The binder covers one face of a β-sheet in a WGR domain-containing protein from Motiliproteus, along with neighbouring loops and a stretch near the end of the chain. This surface mixes hydrophobic and aromatic side chains with charged ones. The binder is a nanobody of 117 residues, numbered sequentially along the chain and not by an antibody scheme. All structures and effects on binding are a prediction model's estimates, presumably sensible but never measured.

Target sequence: MLYRWRKNQQYFVAHLSQDLFGDWILTRSWGDSEKERSQCRHEVMPSHADALKRLAELRRRQQRKGFIEVNPLCG

Starting nanobody: QVQLQESGGGLVQAGGSLRLSCKASGISVKKYMMTWYRQAPGKERELVALILPFGFTPTVDSVKGRFTISRDNVQNTVYLEMNNLKPEDTAVYYCNALSFKTDGDYWGQGTQVTVSS

Predicted starting complex, target first:
Amino acid sequence: MLYRWRKNQQYFVAHLSQDLFGDWILTRSWGDSEKERSQCRHEVMPSHADALKRLAELRRRQQRKGFIEVNPLCG
Amino acid sequence: QVQLQESGGGLVQAGGSLRLSCKASGISVKKYMMTWYRQAPGKERELVALILPFGFTPTVDSVKGRFTISRDNVQNTVYLEMNNLKPEDTAVYYCNALSFKTDGDYWGQGTQVTVSS
Repeated sequence: MLYRWRKNQQYFVAHLSQDLFGDWILTRSWGDSEKERSQCRHEVMPSHADALKRLAELRRRQQRKGFIEVNPLCG
Repeated sequence: QVQLQESGGGLVQAGGSLRLSCKASGISVKKYMMTWYRQAPGKERELVALILPFGFTPTVDSVKGRFTISRDNVQNTVYLEMNNLKPEDTAVYYCNALSFKTDGDYWGQGTQVTVSS
């Protein structure tokens, strides 16, 4: 599962995937497109259900912060 | 004037490999969210992989471990390495450059990838 947000020059990406051991990994990456640095954090989730809940909370938080979610079908 | 030009598509046997290229002009690929999309006949266009300005390169689950996106900032080109290709990977592949501002995005014309069984 992959979600992308933008606000002005700022971006935020959340990626949920399983690793080789079957653990659910939430990767968050954010930064500013005009600056030469970014942040990336990997978080091992206790379960798939906890990962989905965490993602839903993150999506609501980004919306409250005024980030616009990037739709894969937007041109 | 921004232009994106895809190349490298073609016909390949299942299990084979291809590398797609997206040559950009009028923008610096380093500063954009560069994305590969694909569209199979009768299906909606879907995201495949993206590369962020500073190196994060997530892929969708259906291509995880098989496709790798990369960028050459000197050649101003984005690549999609496709390995272990399957018939379901058959699609037109599009390069996209998303502005982080609200100016919209830029699309290439697409390159056909056909994977035979």

At the start, the nanobody's CDR2 region lies across target Leu2, Tyr11, Val13 and His15. Its Thr35 and Tyr37 hydrogen-bond to target Arg4, and CDR3 reaches target Tyr11, Ser33 and Val70. Each trial is compared with the working design, the best one so far.

Trial 1 puts arginine in place of Leu52, a CDR2 residue resting on target Tyr11 and Val13. Predicted binding is weaker, and the swap is dropped. The variant has no reliable placement on the target, possibly because a charged group suits this hydrophobic patch poorly.

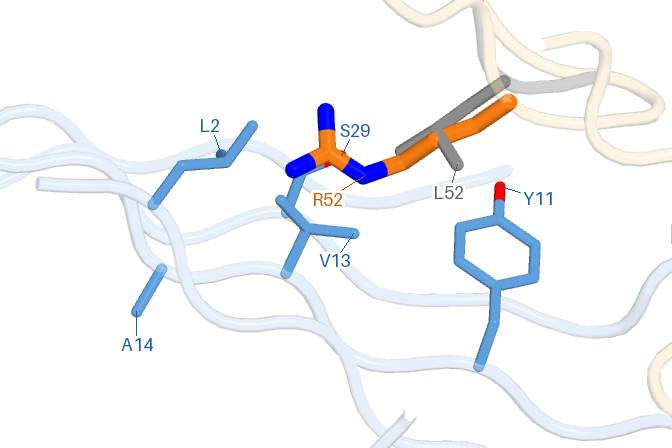
Arginine (orange) in place of Leu52 (gray), overlaid on the earlier pose, with target Tyr11 and Val13 in blue. Throughout, dashed lines are the polar contacts of just the one model drawn; only those that persist from model to model count as bonds in the text.

Trial 2 tests asparagine in place of Phe54, which lies against target Lys35 and Glu36. Computed binding goes up sharply, and the swap is kept. Asn54 hydrogen-bonds to target Ser29 and Ser38 and, through its backbone, to Tyr11. Binder Lys31 also gains contact with target Glu34, and binder Lys101 pairs its backbone with that of target Asn8. A small polar side chain probably suits the nearby hydroxyl groups better than a phenyl ring.

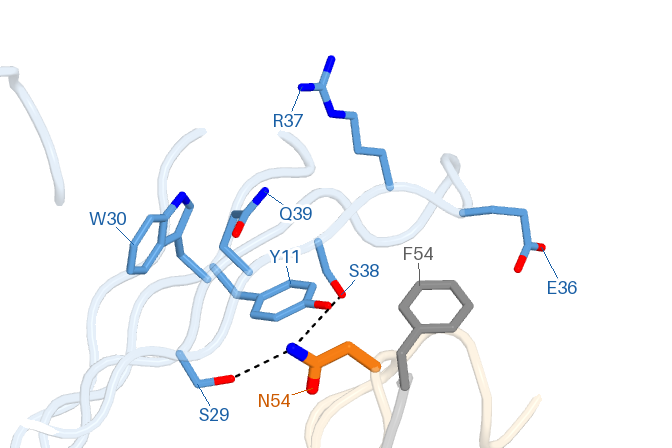
Asparagine in place of Phe54, with target Tyr11, Ser29 and Ser38.

Trial 3 introduces asparagine in place of Asp105, a CDR3 residue with no lasting target contact. The variant outperforms in silico and becomes the working design. Asn105 sits against target Pro72 and hydrogen-bonds to its backbone, plausibly because an amide can donate a bond where a carboxylate cannot. Framework Tyr37 and Arg45 gain contact with target Leu73, although binder Asp103 loses a salt bridge to target Arg6.

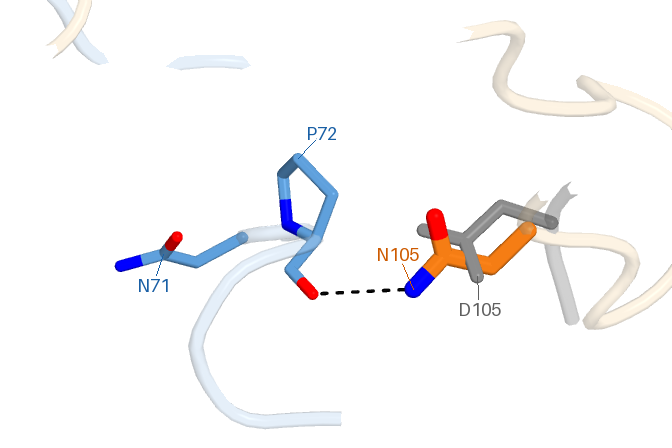
Asparagine in place of Asp105, with target Asn71 and Pro72.

Trial 4 combines tyrosine in place of Met33, leucine in place of Pro58, asparagine in place of Thr59 and glutamate in place of Asn96. On the target, the methionine touches Arg4, the proline Leu2 and His15, the threonine's backbone His15, and the original asparagine Pro72. Predicted binding is much weaker, so none is retained. Tyr33 hydrogen-bonds to the target backbone at Trp5 and Phe12, and Glu96 forms a salt bridge with target Arg4, while Asn59 only grazes His15. With so many apparent gains, the contacts do not explain the loss.

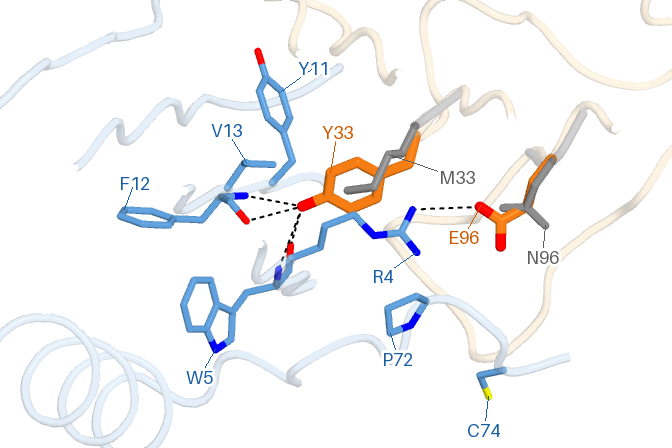
Tyrosine in place of Met33 and glutamate in place of Asn96, with target Arg4, Trp5 and Phe12.

Trial 5 puts arginine in place of Leu50, valine in place of Pro53, histidine in place of Phe56 and threonine in place of Ser99. Leu50 touches target Leu2 and Arg4, Pro53 meets target Tyr11 and Ser33, Phe56 covers target His15, Thr27, Ser29 and Cys40, and Ser99 brushes target Arg6. Computed binding goes down steeply, and the set is discarded. No dependable complex emerges. Repulsion between the new arginine and target Arg4 is one possible cause.

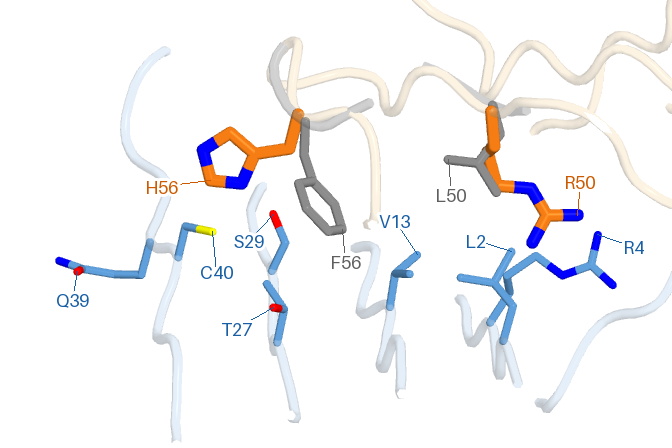
Histidine in place of Phe56 and arginine in place of Leu50, overlaid on the earlier pose, with target Leu2, Arg4 and Thr27.

Trial 6 tests phenylalanine in place of Leu50, histidine in place of Asn54, arginine in place of Phe56 and isoleucine in place of Leu98. The first three old residues make the contacts described above, and Leu98 touches target Val70 and Pro72. Predicted binding is stronger, and all four swaps are carried forward. Phe50 lies on target Leu2 and His15, and Ile98 on target Arg4 and Pro72. His54 hydrogen-bonds to the backbone of target Ser33 and lines the loop from Glu34 to Glu36, while Arg56 has no stable partner. Better packing on the sheet may outweigh the contacts given up, but no swap can be credited individually.

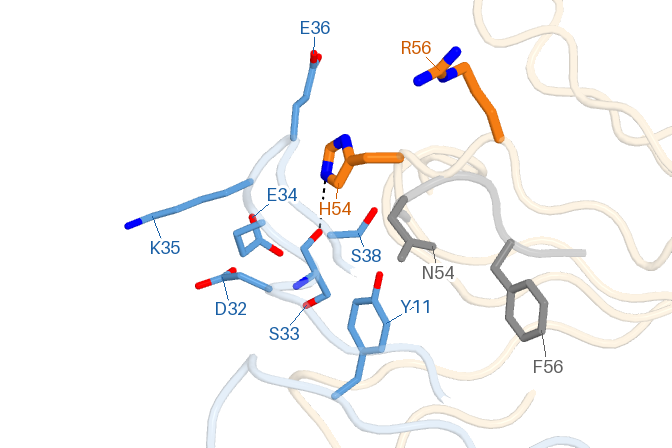
Histidine in place of Asn54 and arginine in place of Phe56, with target Ser33, Glu34, Lys35 and Glu36.

Trial 7 brings arginine in place of Lys31, alanine in place of Pro53, lysine in place of Thr59 and leucine in place of Asn96. Lys31 forms a salt bridge with target Glu34, Pro53 touches target Tyr11 and Ser33, Asn96 meets target Pro72, and Thr59 now lacks a regular contact. The variant underperforms heavily in silico and is set aside. Its position on the target is uncertain, perhaps partly because removing the proline loosens CDR2.

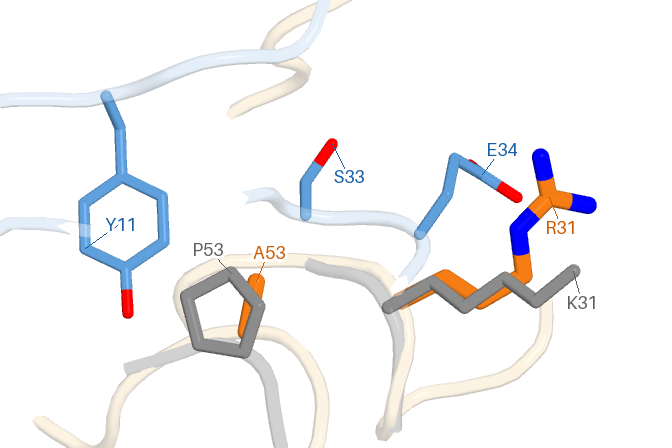
Alanine in place of Pro53 and arginine in place of Lys31, overlaid on the earlier pose, with target Tyr11, Ser33 and Glu34.

Trial 8 puts tyrosine in place of Asp103, which in the working design again forms a salt bridge with target Arg6. Computed binding goes down, and aspartate stays. Tyr103 touches and hydrogen-bonds to that arginine, but binder Thr102 loses its backbone bond to it. A neutral ring seems an incomplete substitute for the charge pair.

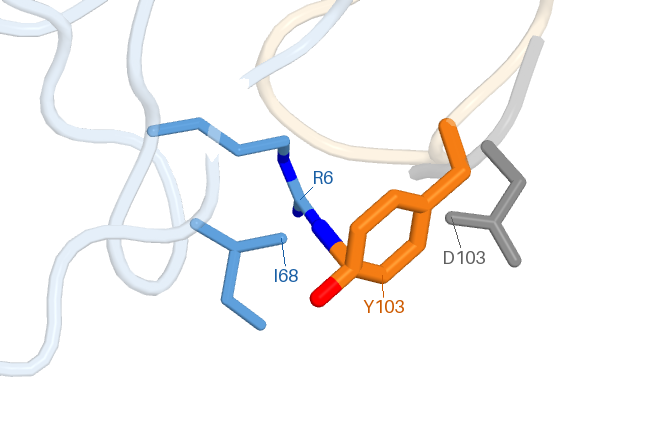
Tyrosine in place of Asp103, with target Arg6 and Ile68.

Trial 9 tests glycine in place of Phe100, whose ring sits among target Arg4, Arg6 and Tyr11. Predicted binding is far weaker, and the swap is rejected. The nanobody cannot be placed with confidence, probably because glycine both removes the ring's packing and makes CDR3 more flexible.

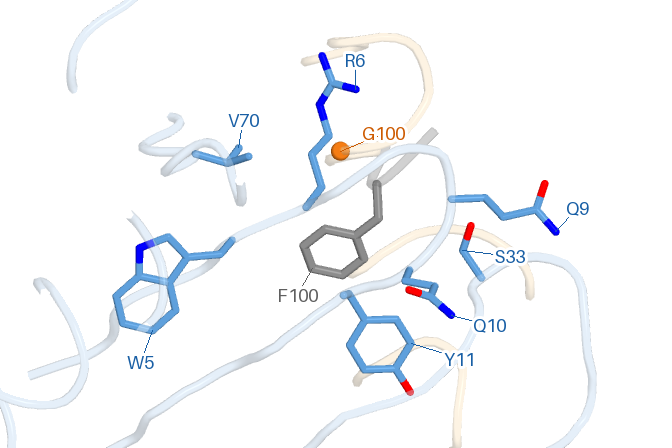
Glycine in place of Phe100, overlaid on the earlier pose, with target Arg6 and Tyr11.

Trial 10 combines phenylalanine in place of Met33, glutamate in place of Phe50, valine in place of Ile98 and tyrosine in place of Phe100. Together the old residues cover target Leu2, Arg4, Arg6, Tyr11, Val13, His15 and Pro72. Computed binding goes down a long way, leaving the working design unchanged. Glu50 gains a salt bridge with target Arg4, but Val98 and Tyr100 lose touch with that arginine, and binder Lys31 parts from target Glu34. The new charge pair apparently cannot offset these losses.

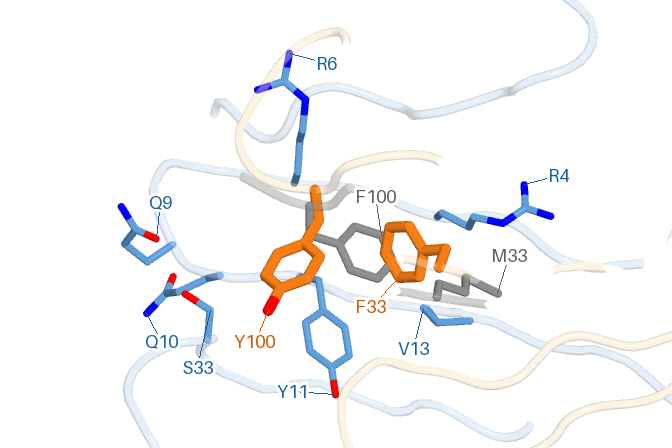
Tyrosine in place of Phe100 and phenylalanine in place of Met33, with target Arg4, Tyr11 and Val13.

Trial 11 isolates tyrosine in place of Phe100, the ring against target Arg4, Arg6 and Tyr11. This variant underperforms by a wide margin in silico and is dropped. Tyr100 touches target Tyr11 and Ser33 but neither arginine, which suggests that the added hydroxyl cannot be accommodated where the phenyl ring sits.

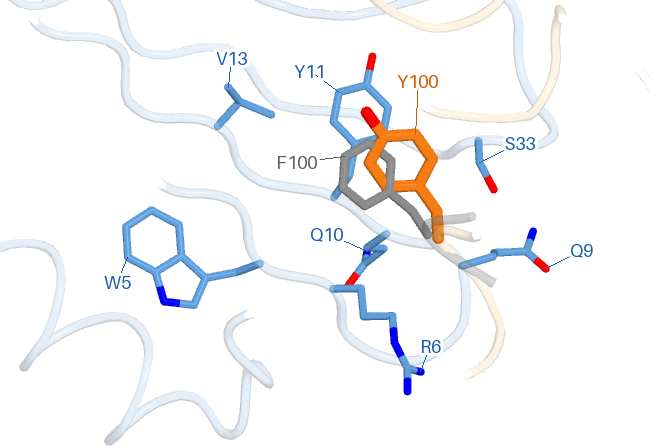
Tyrosine in place of Phe100, with target Arg6, Tyr11 and Ser33.

Trial 12 introduces glutamine in place of Met33, histidine in place of Phe100, tyrosine in place of Thr102 and threonine in place of Asn105. Met33 covers target Leu2, Arg4 and Val13, Phe100 sits as before, Thr102 bonds through its backbone to target Arg6, and Asn105 bonds to target Pro72. Predicted binding is much weaker, and the swaps are discarded. No reliable arrangement is found. More polar side chains at binder positions 33 and 100 may pack poorly on the sheet.

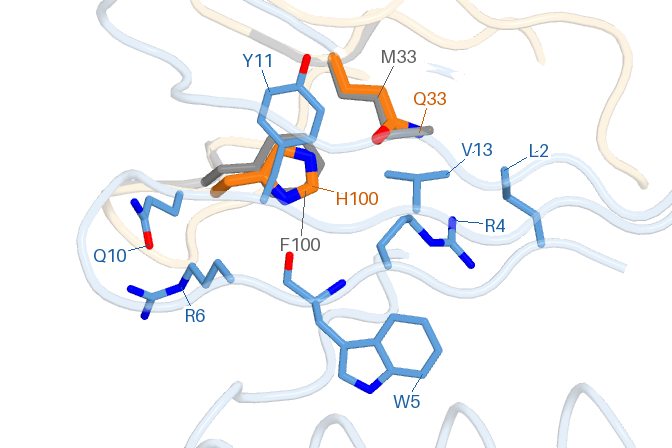
Histidine in place of Phe100 and glutamine in place of Met33, overlaid on the earlier pose, with target Arg4, Arg6 and Tyr11.

Trial 13 puts histidine in place of both Lys31 and Lys101, isoleucine in place of Met33 and leucine in place of Thr59. Both lysines touch target Glu34, and Lys101 also meets target Arg6 and Gln9. Met33 spans target Leu2, Arg4 and Val13, while Thr59 has no regular partner. Computed binding goes down markedly, and nothing is kept. His31 bonds to the backbone of target Ser33 but lacks the Glu34 salt bridge, His101 retains only target Gln9, and Ile33 only target Arg4. Lost positive charge and shorter reach may both contribute.

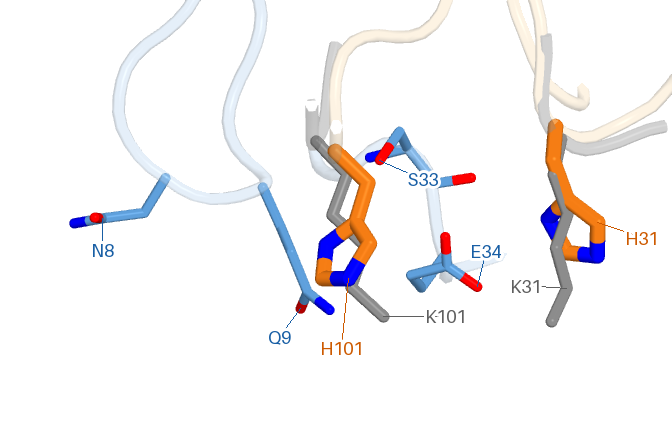
Histidine in place of Lys101 and Lys31, with target Gln9, Ser33 and Glu34.

Trial 14 tests proline in place of Phe50, which rests on target Leu2 and His15. Predicted binding is far weaker, so phenylalanine remains. Pro50 reaches only Leu2, and the salt bridge from binder Lys31 to target Glu34 disappears. Proline covers less surface and, lacking a backbone NH, may distort its strand.

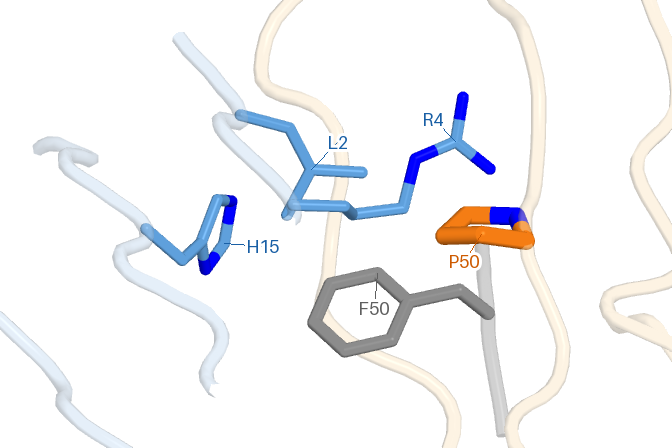
Proline in place of Phe50, with target Leu2, Arg4 and His15.

Trial 15 combines aspartate in place of both Asn96 and Asn105, proline in place of Ile98 and glutamine in place of Ser99. Both asparagines touch target Pro72, Ile98 meets target Arg4 and Pro72, and Ser99 skims target Arg6. The variant underperforms severely in silico and is rejected. Its docking is unresolved. Reversing the swap from trial 3 probably contributes, and proline may also reshape CDR3.

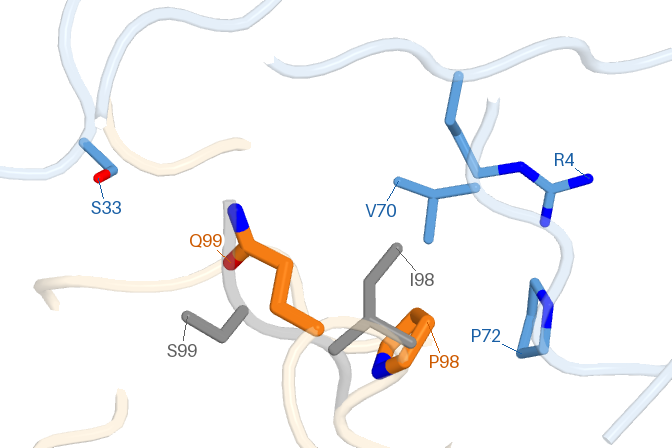
Proline in place of Ile98 and glutamine in place of Ser99, overlaid on the earlier pose, with target Arg4, Val70 and Pro72.

Trial 16 puts serine in place of Asn105, which lies against target Pro72 and bonds to its backbone. Computed binding goes down sharply, and asparagine is retained. Ser105 keeps both interactions, and only binder Asn96 loses contact with Pro72. So small a change does not readily explain the size of the drop.

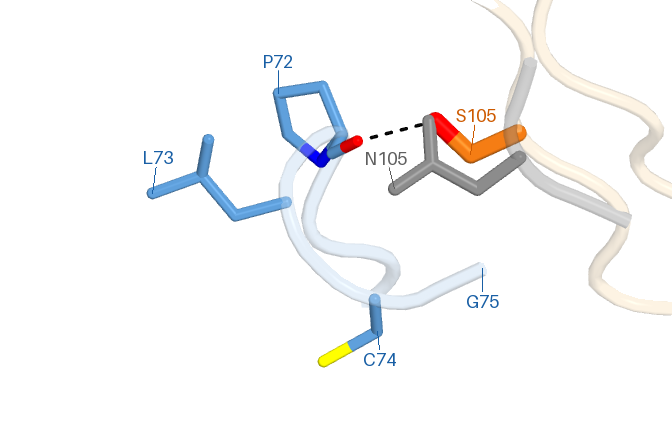
Serine in place of Asn105, with target Pro72 and Leu73.

The best design overall comes from trial 6, and its predicted binding is much stronger than that of the starting nanobody. It differs from the start by Phe50, His54, Arg56, Ile98 and Asn105.

Final nanobody: QVQLQESGGGLVQAGGSLRLSCKASGISVKKYMMTWYRQAPGKERELVAFILPHGRTPTVDSVKGRFTISRDNVQNTVYLEMNNLKPEDTAVYYCNAISFKTDGNYWGQGTQVTVSS

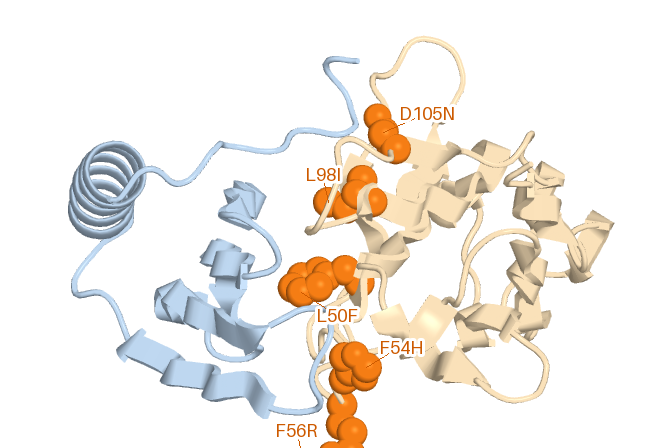
The whole final complex, with the target pale blue, the binder pale orange and side chains that differ from the start as orange spheres.

The predictions favor a hydrophobic centre, with binder Met33, Phe50, Leu52 and Phe100 covering target Leu2, Arg4, Tyr11, Val13 and His15. Single swaps argue against arginine at 52, proline at 50, and glycine or even tyrosine at 100. Support for Met33 is less direct, since it changes only alongside other residues.

Around that centre, the predictions favor specific polar side chains on the binder: asparagine at 105 over aspartate or serine beside target Pro72, aspartate at 103 opposite target Arg6, and probably lysine at 31 opposite target Glu34. Position 54 does better with asparagine than with phenylalanine, and accepts histidine within a combined swap. Trading away the central packing for extra salt bridges or hydrogen bonds is best avoided, as added polar contacts alone do not ensure stronger predicted binding.